Client: What chemical problem does this site pose?

Consultant: The target, a Gfo/Idh/MocA family protein from Tetragenococcus koreensis, mixes greasy side chains with histidines and exposed backbone. Our nanobody has to cover nonpolar surface without stranding the polar groups beside it. All structures and binding effects here are computed, and none is an experimental finding.

Client: These are the sequences, each numbered sequentially rather than by an antibody scheme.

Target: MRNYQWGIIGTGDIAHQFVSQFKNNQSSISGVAARNFEKTKAFAQEYSIPSAYETVEELLDNPEIDMVYVAVPNNIHHYYITKSLQKGKHVLCGMCQIF

Starting nanobody: QVQLQESGGGLVQPGGSLRLSCAASGSIFGSANVGWYRQPPGKQREWVATILSNGIIIYADSVKGRFAISRDNAKNTVYLQMNDLKPEDTAVYYCNALTISSLSWGQGTQVTVSS

Each trial mutates the parent, the best nanobody so far. What does isoleucine 56 to glutamate do?

Consultant: It is predicted to be beneficial, and becomes the parent. In CDR2, isoleucine only grazes the target's His77 and His78, whereas glutamate hydrogen-bonds to His77. That polar pairing seems to outweigh the loss of CDR3 backbone bonds to target Asn24.

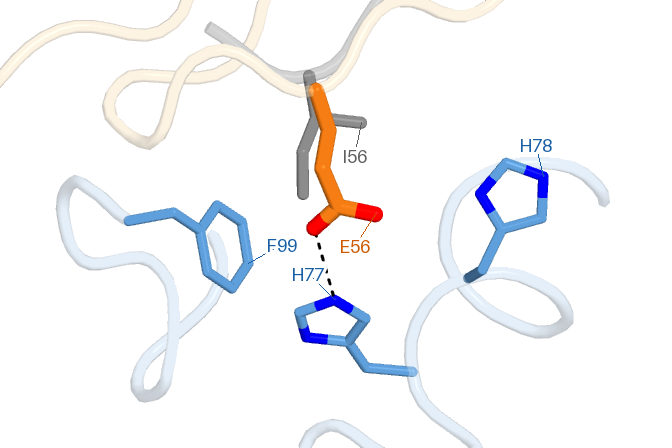
Isoleucine 56 to glutamate near His77, His78 and Phe99, with the old side chain gray, the new one orange and target residues blue. Only one of the repeated predictions is pictured each time, with dashes for its possible hydrogen bonds; the description keeps to bonds found in a majority of the models.

Client: And isoleucine 58 to asparagine?

Consultant: Predicted binding is much weaker. This CDR2 isoleucine rests on the target helix at His78, Ile81 and Thr82. With asparagine the complex cannot be placed reliably, but a small amide probably covers that surface poorly.

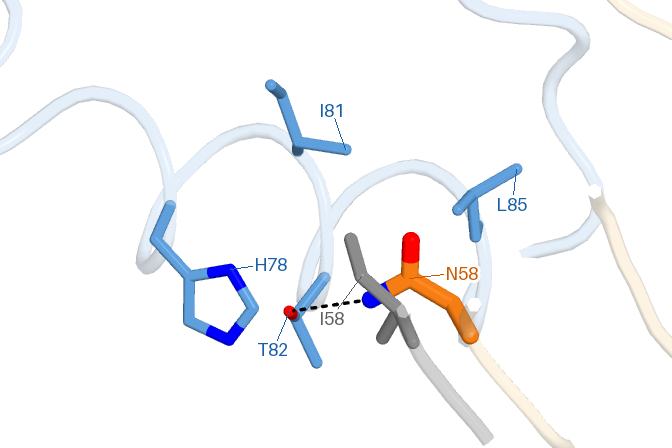
Isoleucine 58 to asparagine beside target His78, Ile81, Thr82 and Leu85.

Client: What about serine 53 to isoleucine, asparagine 54 to glutamine, isoleucine 58 to leucine and leucine 103 to phenylalanine together?

Consultant: The combination comes out behind in the prediction. Positions 54, 58 and 103 keep most of their partners, though target Phe99 slips from Gln54 and target Cys96 from Leu52. No single mutation can be blamed.

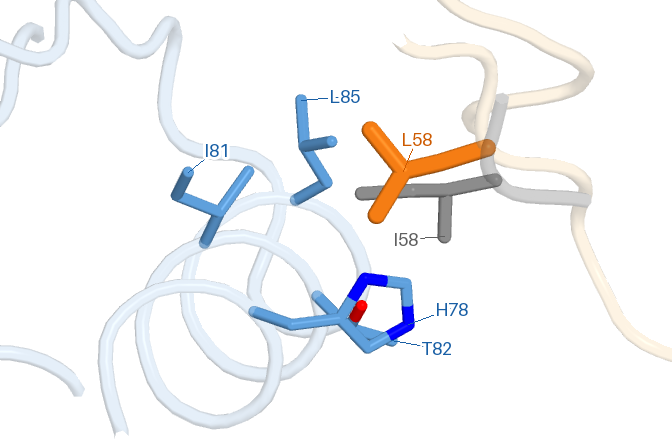
Isoleucine 58 to leucine with target His78, Ile81, Thr82 and Leu85.

Client: Take asparagine 33 to glutamine, leucine 52 to phenylalanine, asparagine 96 to tyrosine and leucine 103 to proline.

Consultant: That is a poorer predicted binder. Gln33 in CDR1 and Phe52 in CDR2 both newly reach target Cys93, but Pro103 in CDR3 gives up target His90, and Ile58 leaves target Thr82. The losses may outweigh the gains.

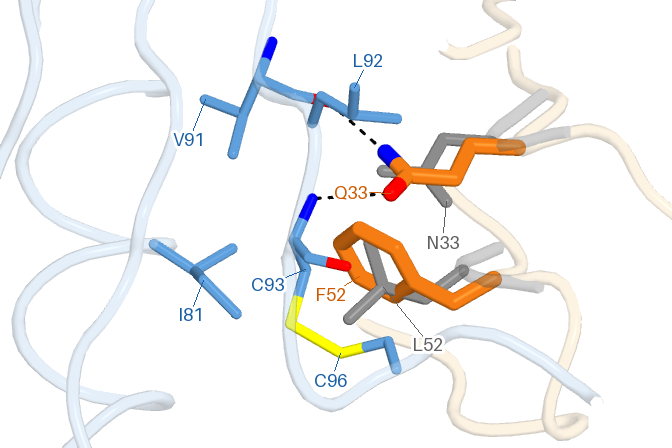
Asparagine 33 to glutamine and leucine 52 to phenylalanine among target Ile81, Val91, Leu92, Cys93 and Cys96.

Client: Leucine 52 to valine with leucine 98 to methionine?

Consultant: This pair is predicted to bind more weakly. The shorter valine loses target Ile81 and only brushes Cys96. In CDR3, methionine gains the target's Trp6 but drops Met67 and Leu92. Either loss of nonpolar contact could be responsible.

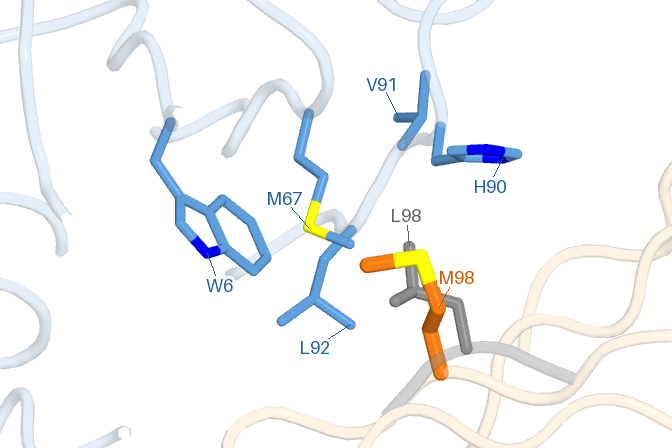
Leucine 98 to methionine with target Trp6, Met67, His90, Val91 and Leu92.

Client: How does leucine 98 to lysine fare?

Consultant: It is predicted to be strongly deleterious. Leucine nestles against the target's Met67, His90, Val91 and Leu92, while lysine yields no trustworthy arrangement. Burying a charge in such greasy surroundings is probably costly.

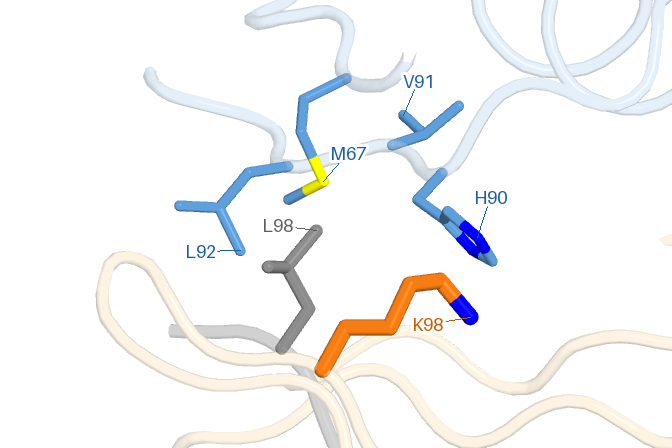
Leucine 98 to lysine beside target Met67, His90, Val91 and Leu92.

Client: And threonine 99 to serine?

Consultant: It is predicted to be neutral, so the parent stays. Both side chains only skim target Leu92. The CDR3 backbone regains its bonds to target Asn24 while Ile100 leaves Leu92, perhaps an even trade.

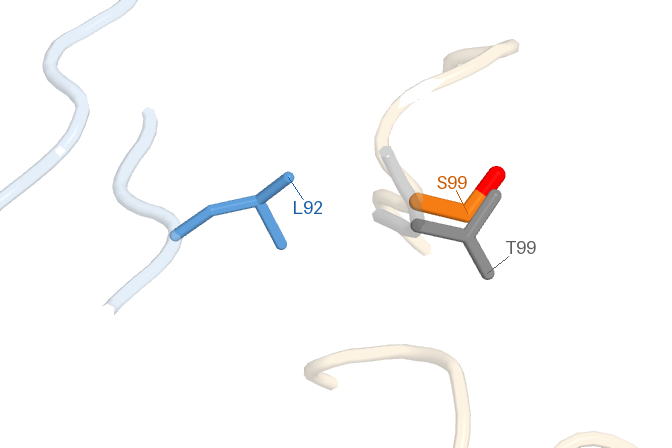
Threonine 99 to serine near target Leu92.

Client: What happens with leucine 103 to isoleucine?

Consultant: Predicted binding is weaker. Leucine touches the target's Tyr4, Met67 and His90, and isoleucine misses Met67. The two are equally large, so branching closer to the backbone probably spoils the fit.

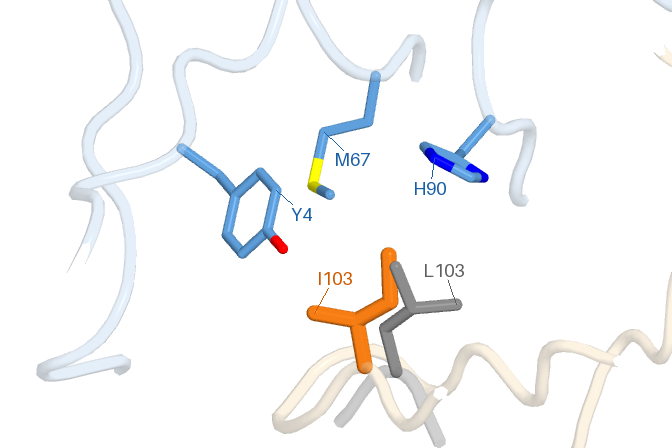
Leucine 103 to isoleucine against target Tyr4, Met67 and His90.

Client: Isoleucine 58 to tyrosine?

Consultant: It comes out ahead in the prediction and is carried forward. Tyrosine keeps the target's His78 and Ile81 and exchanges Thr82 for Leu85. A broad ring plausibly covers this helix face better.

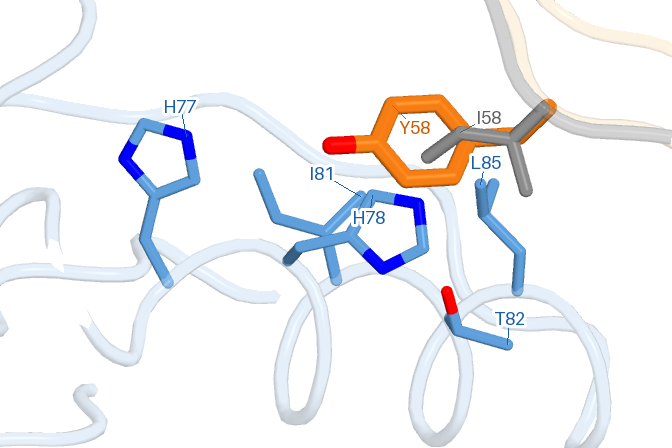
Isoleucine 58 to tyrosine with target His77, His78, Ile81, Thr82 and Leu85.

Client: What about threonine 50 to alanine?

Consultant: That is predicted to be deleterious. Either residue at this CDR2 position touches target Leu85, and Leu52 even gains target Ile81, so the contacts do not explain the result.

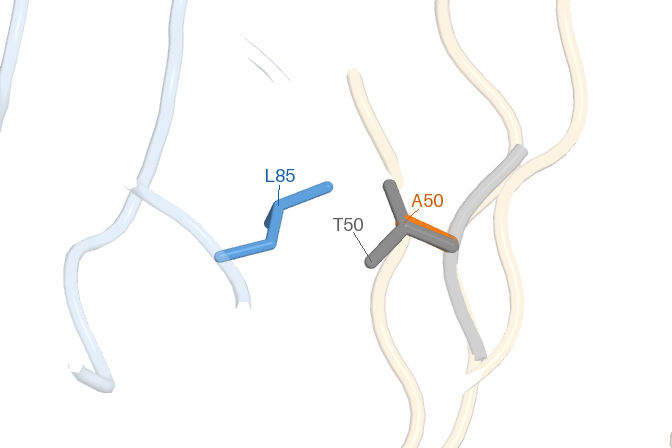
Threonine 50 to alanine beside target Leu85.

Client: Now leucine 52 to phenylalanine with leucine 103 to phenylalanine.

Consultant: The pair is predicted to bind more tightly, giving a new parent. Phe52 holds target Cys96 and adds Ile81 and Val91, while Phe103 retains target Tyr4, Met67 and His90. The rings may fill these spaces more completely, though their shares cannot be separated. Each also appears in an earlier losing combination, so a group's result need not describe its members.

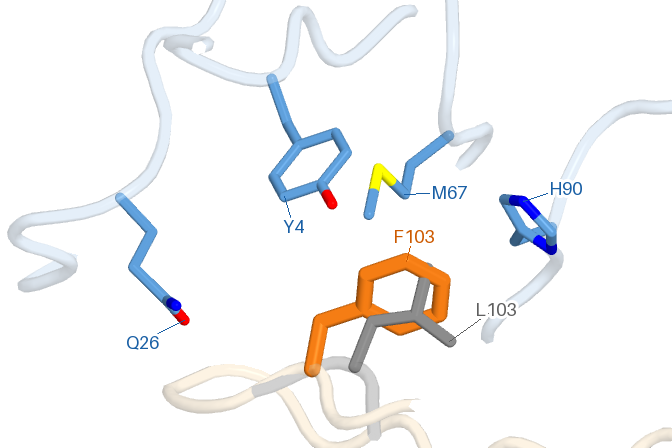
Leucine 103 to phenylalanine with target Tyr4, Gln26, Met67 and His90.

Client: Consider tyrosine 58 to histidine, isoleucine 100 to methionine, serine 101 to aspartate and serine 102 to arginine.

Consultant: This is a far poorer predicted binder. His58 stays on the helix, but hydrogen-bonds to target Thr82 where the parent's tyrosine bonds to His78. Met100 loses target Gln21, and the new charges in CDR3 find no firm partner. Any of these may contribute.

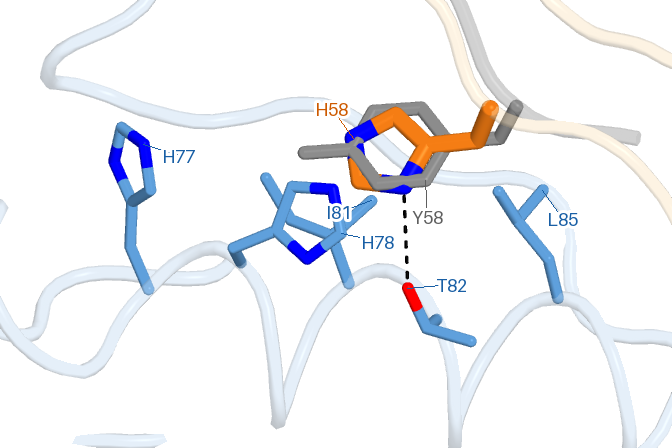
Tyrosine 58 to histidine with target His77, His78, Ile81, Thr82 and Leu85.

Client: Serine 53 to alanine with isoleucine 100 to proline?

Consultant: Predicted binding is about unchanged, and neither is kept. Ala53 picks up target Ile98. Proline trades the target's Phe18 and Gln21 for Leu92 and preserves the backbone bond to Asn24, so the changes may balance.

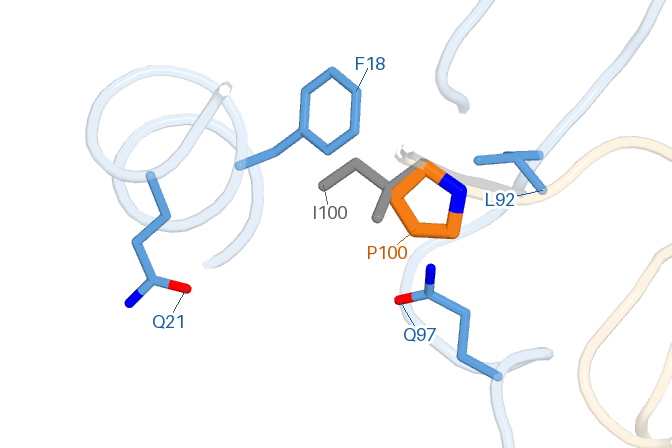
Isoleucine 100 to proline among target Phe18, Gln21, Leu92 and Gln97.

Client: How about tyrosine 58 to arginine with serine 101 to alanine?

Consultant: They come out far behind in the prediction. Arginine hydrogen-bonds to the target's His78 and Thr82, and the Ala101 backbone to Asn24. However, the ring that lies on His78 is gone, as is the bond from Glu56 to target His77. New hydrogen bonds apparently do not make up for that.

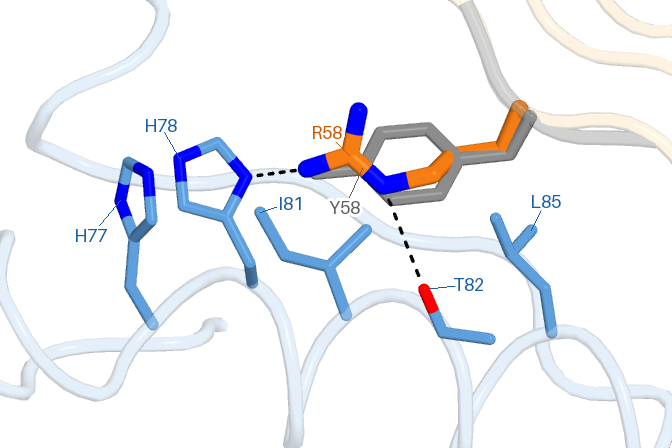
Tyrosine 58 to arginine with target His77, His78, Ile81, Thr82 and Leu85.

Client: And glycine 30 to arginine?

Consultant: The predicted effect is neutral, leaving the parent in place. This CDR1 glycine has no lasting contact, and arginine merely grazes target Ile98, so it probably stays largely in solvent.

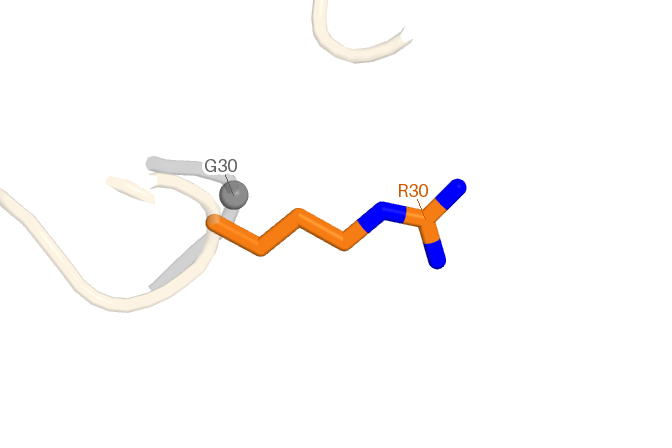
Glycine 30 to arginine, with no target residue near enough to draw.

Client: Take asparagine 33 to threonine, serine 53 to alanine, threonine 99 to serine and serine 101 to glutamine.

Consultant: Predicted binding is stronger, and all four enter the parent. Thr33 keeps asparagine's hydrogen bond to the backbone of target Val91 and also presses against that residue, as suits a side chain with both hydroxyl and methyl groups. The other three remain peripheral, while Ile100 gains target Phe22. Threonine is a plausible contributor, but is not tested alone.

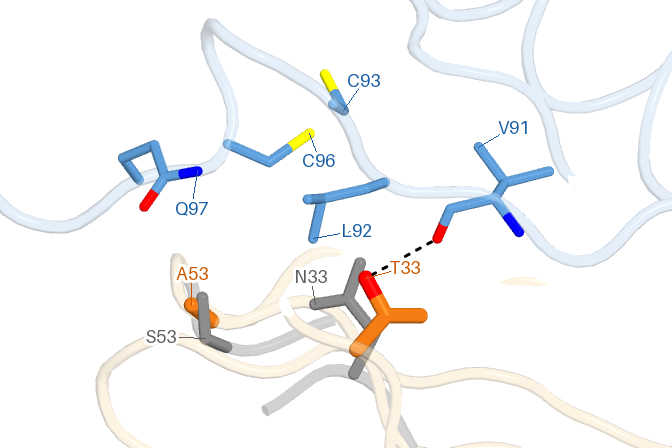
Asparagine 33 to threonine and serine 53 to alanine with target Val91, Leu92, Cys93, Cys96 and Gln97.

Client: What of alanine 53 to valine, asparagine 54 to tryptophan, leucine 98 to phenylalanine and phenylalanine 103 to threonine?

Consultant: The set is predicted to bind much more weakly. Trp54 and Phe98 add nonpolar contact, but Thr103 retains only target Tyr4. Hydrogen bonds vanish from position 54 to target Cys96, Thr33 to target Val91 and framework Tyr37 to target His90, suggesting a widely disturbed fit.

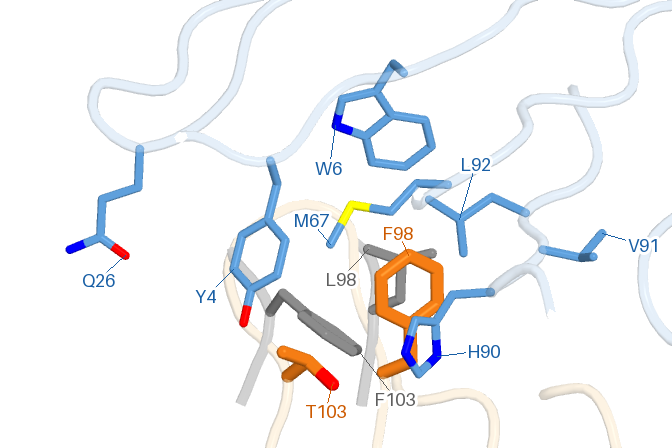
Leucine 98 to phenylalanine and phenylalanine 103 to threonine with target Tyr4, Trp6, Gln26, Met67, His90, Val91 and Leu92.

Client: Glycine 30 to tyrosine, serine 31 to glutamate, serine 102 to alanine and phenylalanine 103 to serine?

Consultant: That makes a poorer predicted binder. The first three hardly engage the target before or after. Ser103 loses the target's His90 and the backbone bond to Gln26, and only skims Tyr4 and Met67, making it the likeliest cause.

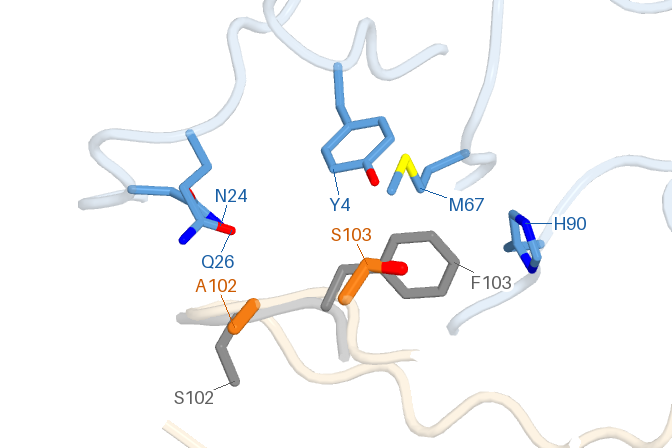
Phenylalanine 103 to serine and serine 102 to alanine with target Tyr4, Asn24, Gln26, Met67 and His90.

Client: And glycine 30 to serine with phenylalanine 103 to glycine?

Consultant: Predicted binding is far weaker, and no dependable pose emerges. Position 30 is marginal in the parent, so removing the ring from the target's Tyr4, Met67 and His90 is the more probable reason.

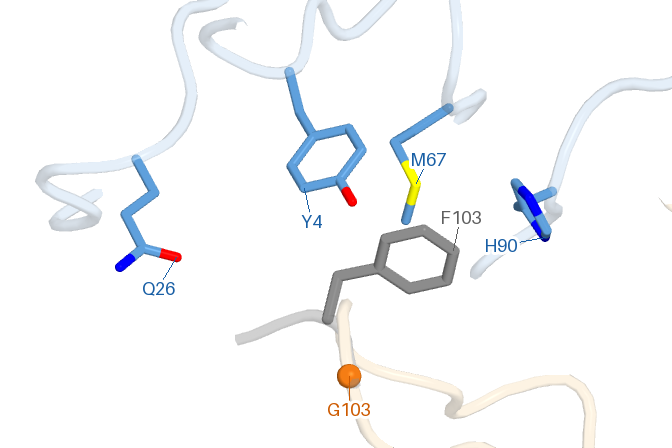
Phenylalanine 103 to glycine beside target Tyr4, Gln26, Met67 and His90.

Client: Which design is best overall?

Consultant: The one carrying Thr33, Phe52, Ala53, Glu56, Tyr58, Ser99, Gln101 and Phe103. It is a far better predicted binder than the start, with a confidently modelled interface.

Final nanobody: QVQLQESGGGLVQPGGSLRLSCAASGSIFGSATVGWYRQPPGKQREWVATIFANGEIYYADSVKGRFAISRDNAKNTVYLQMNDLKPEDTAVYYCNALSIQSFSWGQGTQVTVSS

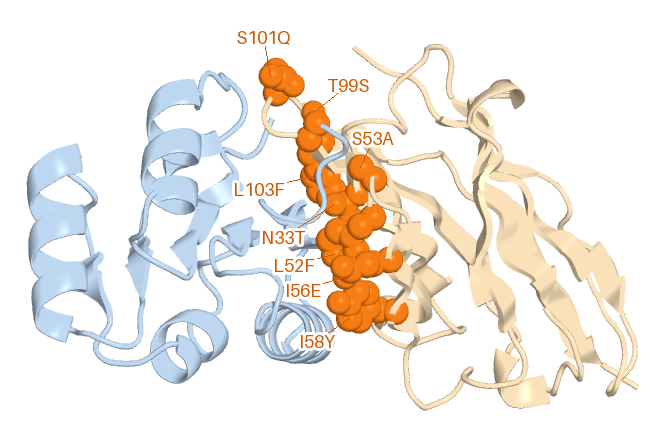
The final complex, with the target pale blue, the nanobody pale orange and side chains that differ from the start as orange spheres.

Client: So what does this target want from a binder?

Consultant: The predictions favor well-fitted nonpolar side chains edged by hydrogen bonds. Along the target's helix, that means an acid at nanobody position 56 for His77, tyrosine at 58 across His78, Ile81 and Leu85, and Thr50 and framework Trp47 against Leu85. On its strands, they favor leucine at 98 and phenylalanine at 52 and 103, though those two rings succeed only as a tested pair.

Around this core, the nanobody's Thr33, Asn54 and Ile100 hydrogen-bond to target Val91, Cys96 and Asn24 respectively, and its Tyr37, Asn96 and Trp105 surround target His90. Positions 30 and 99 appear more forgiving. The predictions argue against lysine at 98, asparagine at 58 and alanine at 50, and, less directly, against histidine or arginine at 58. At 103, they disfavor isoleucine and every combination that puts a small residue there.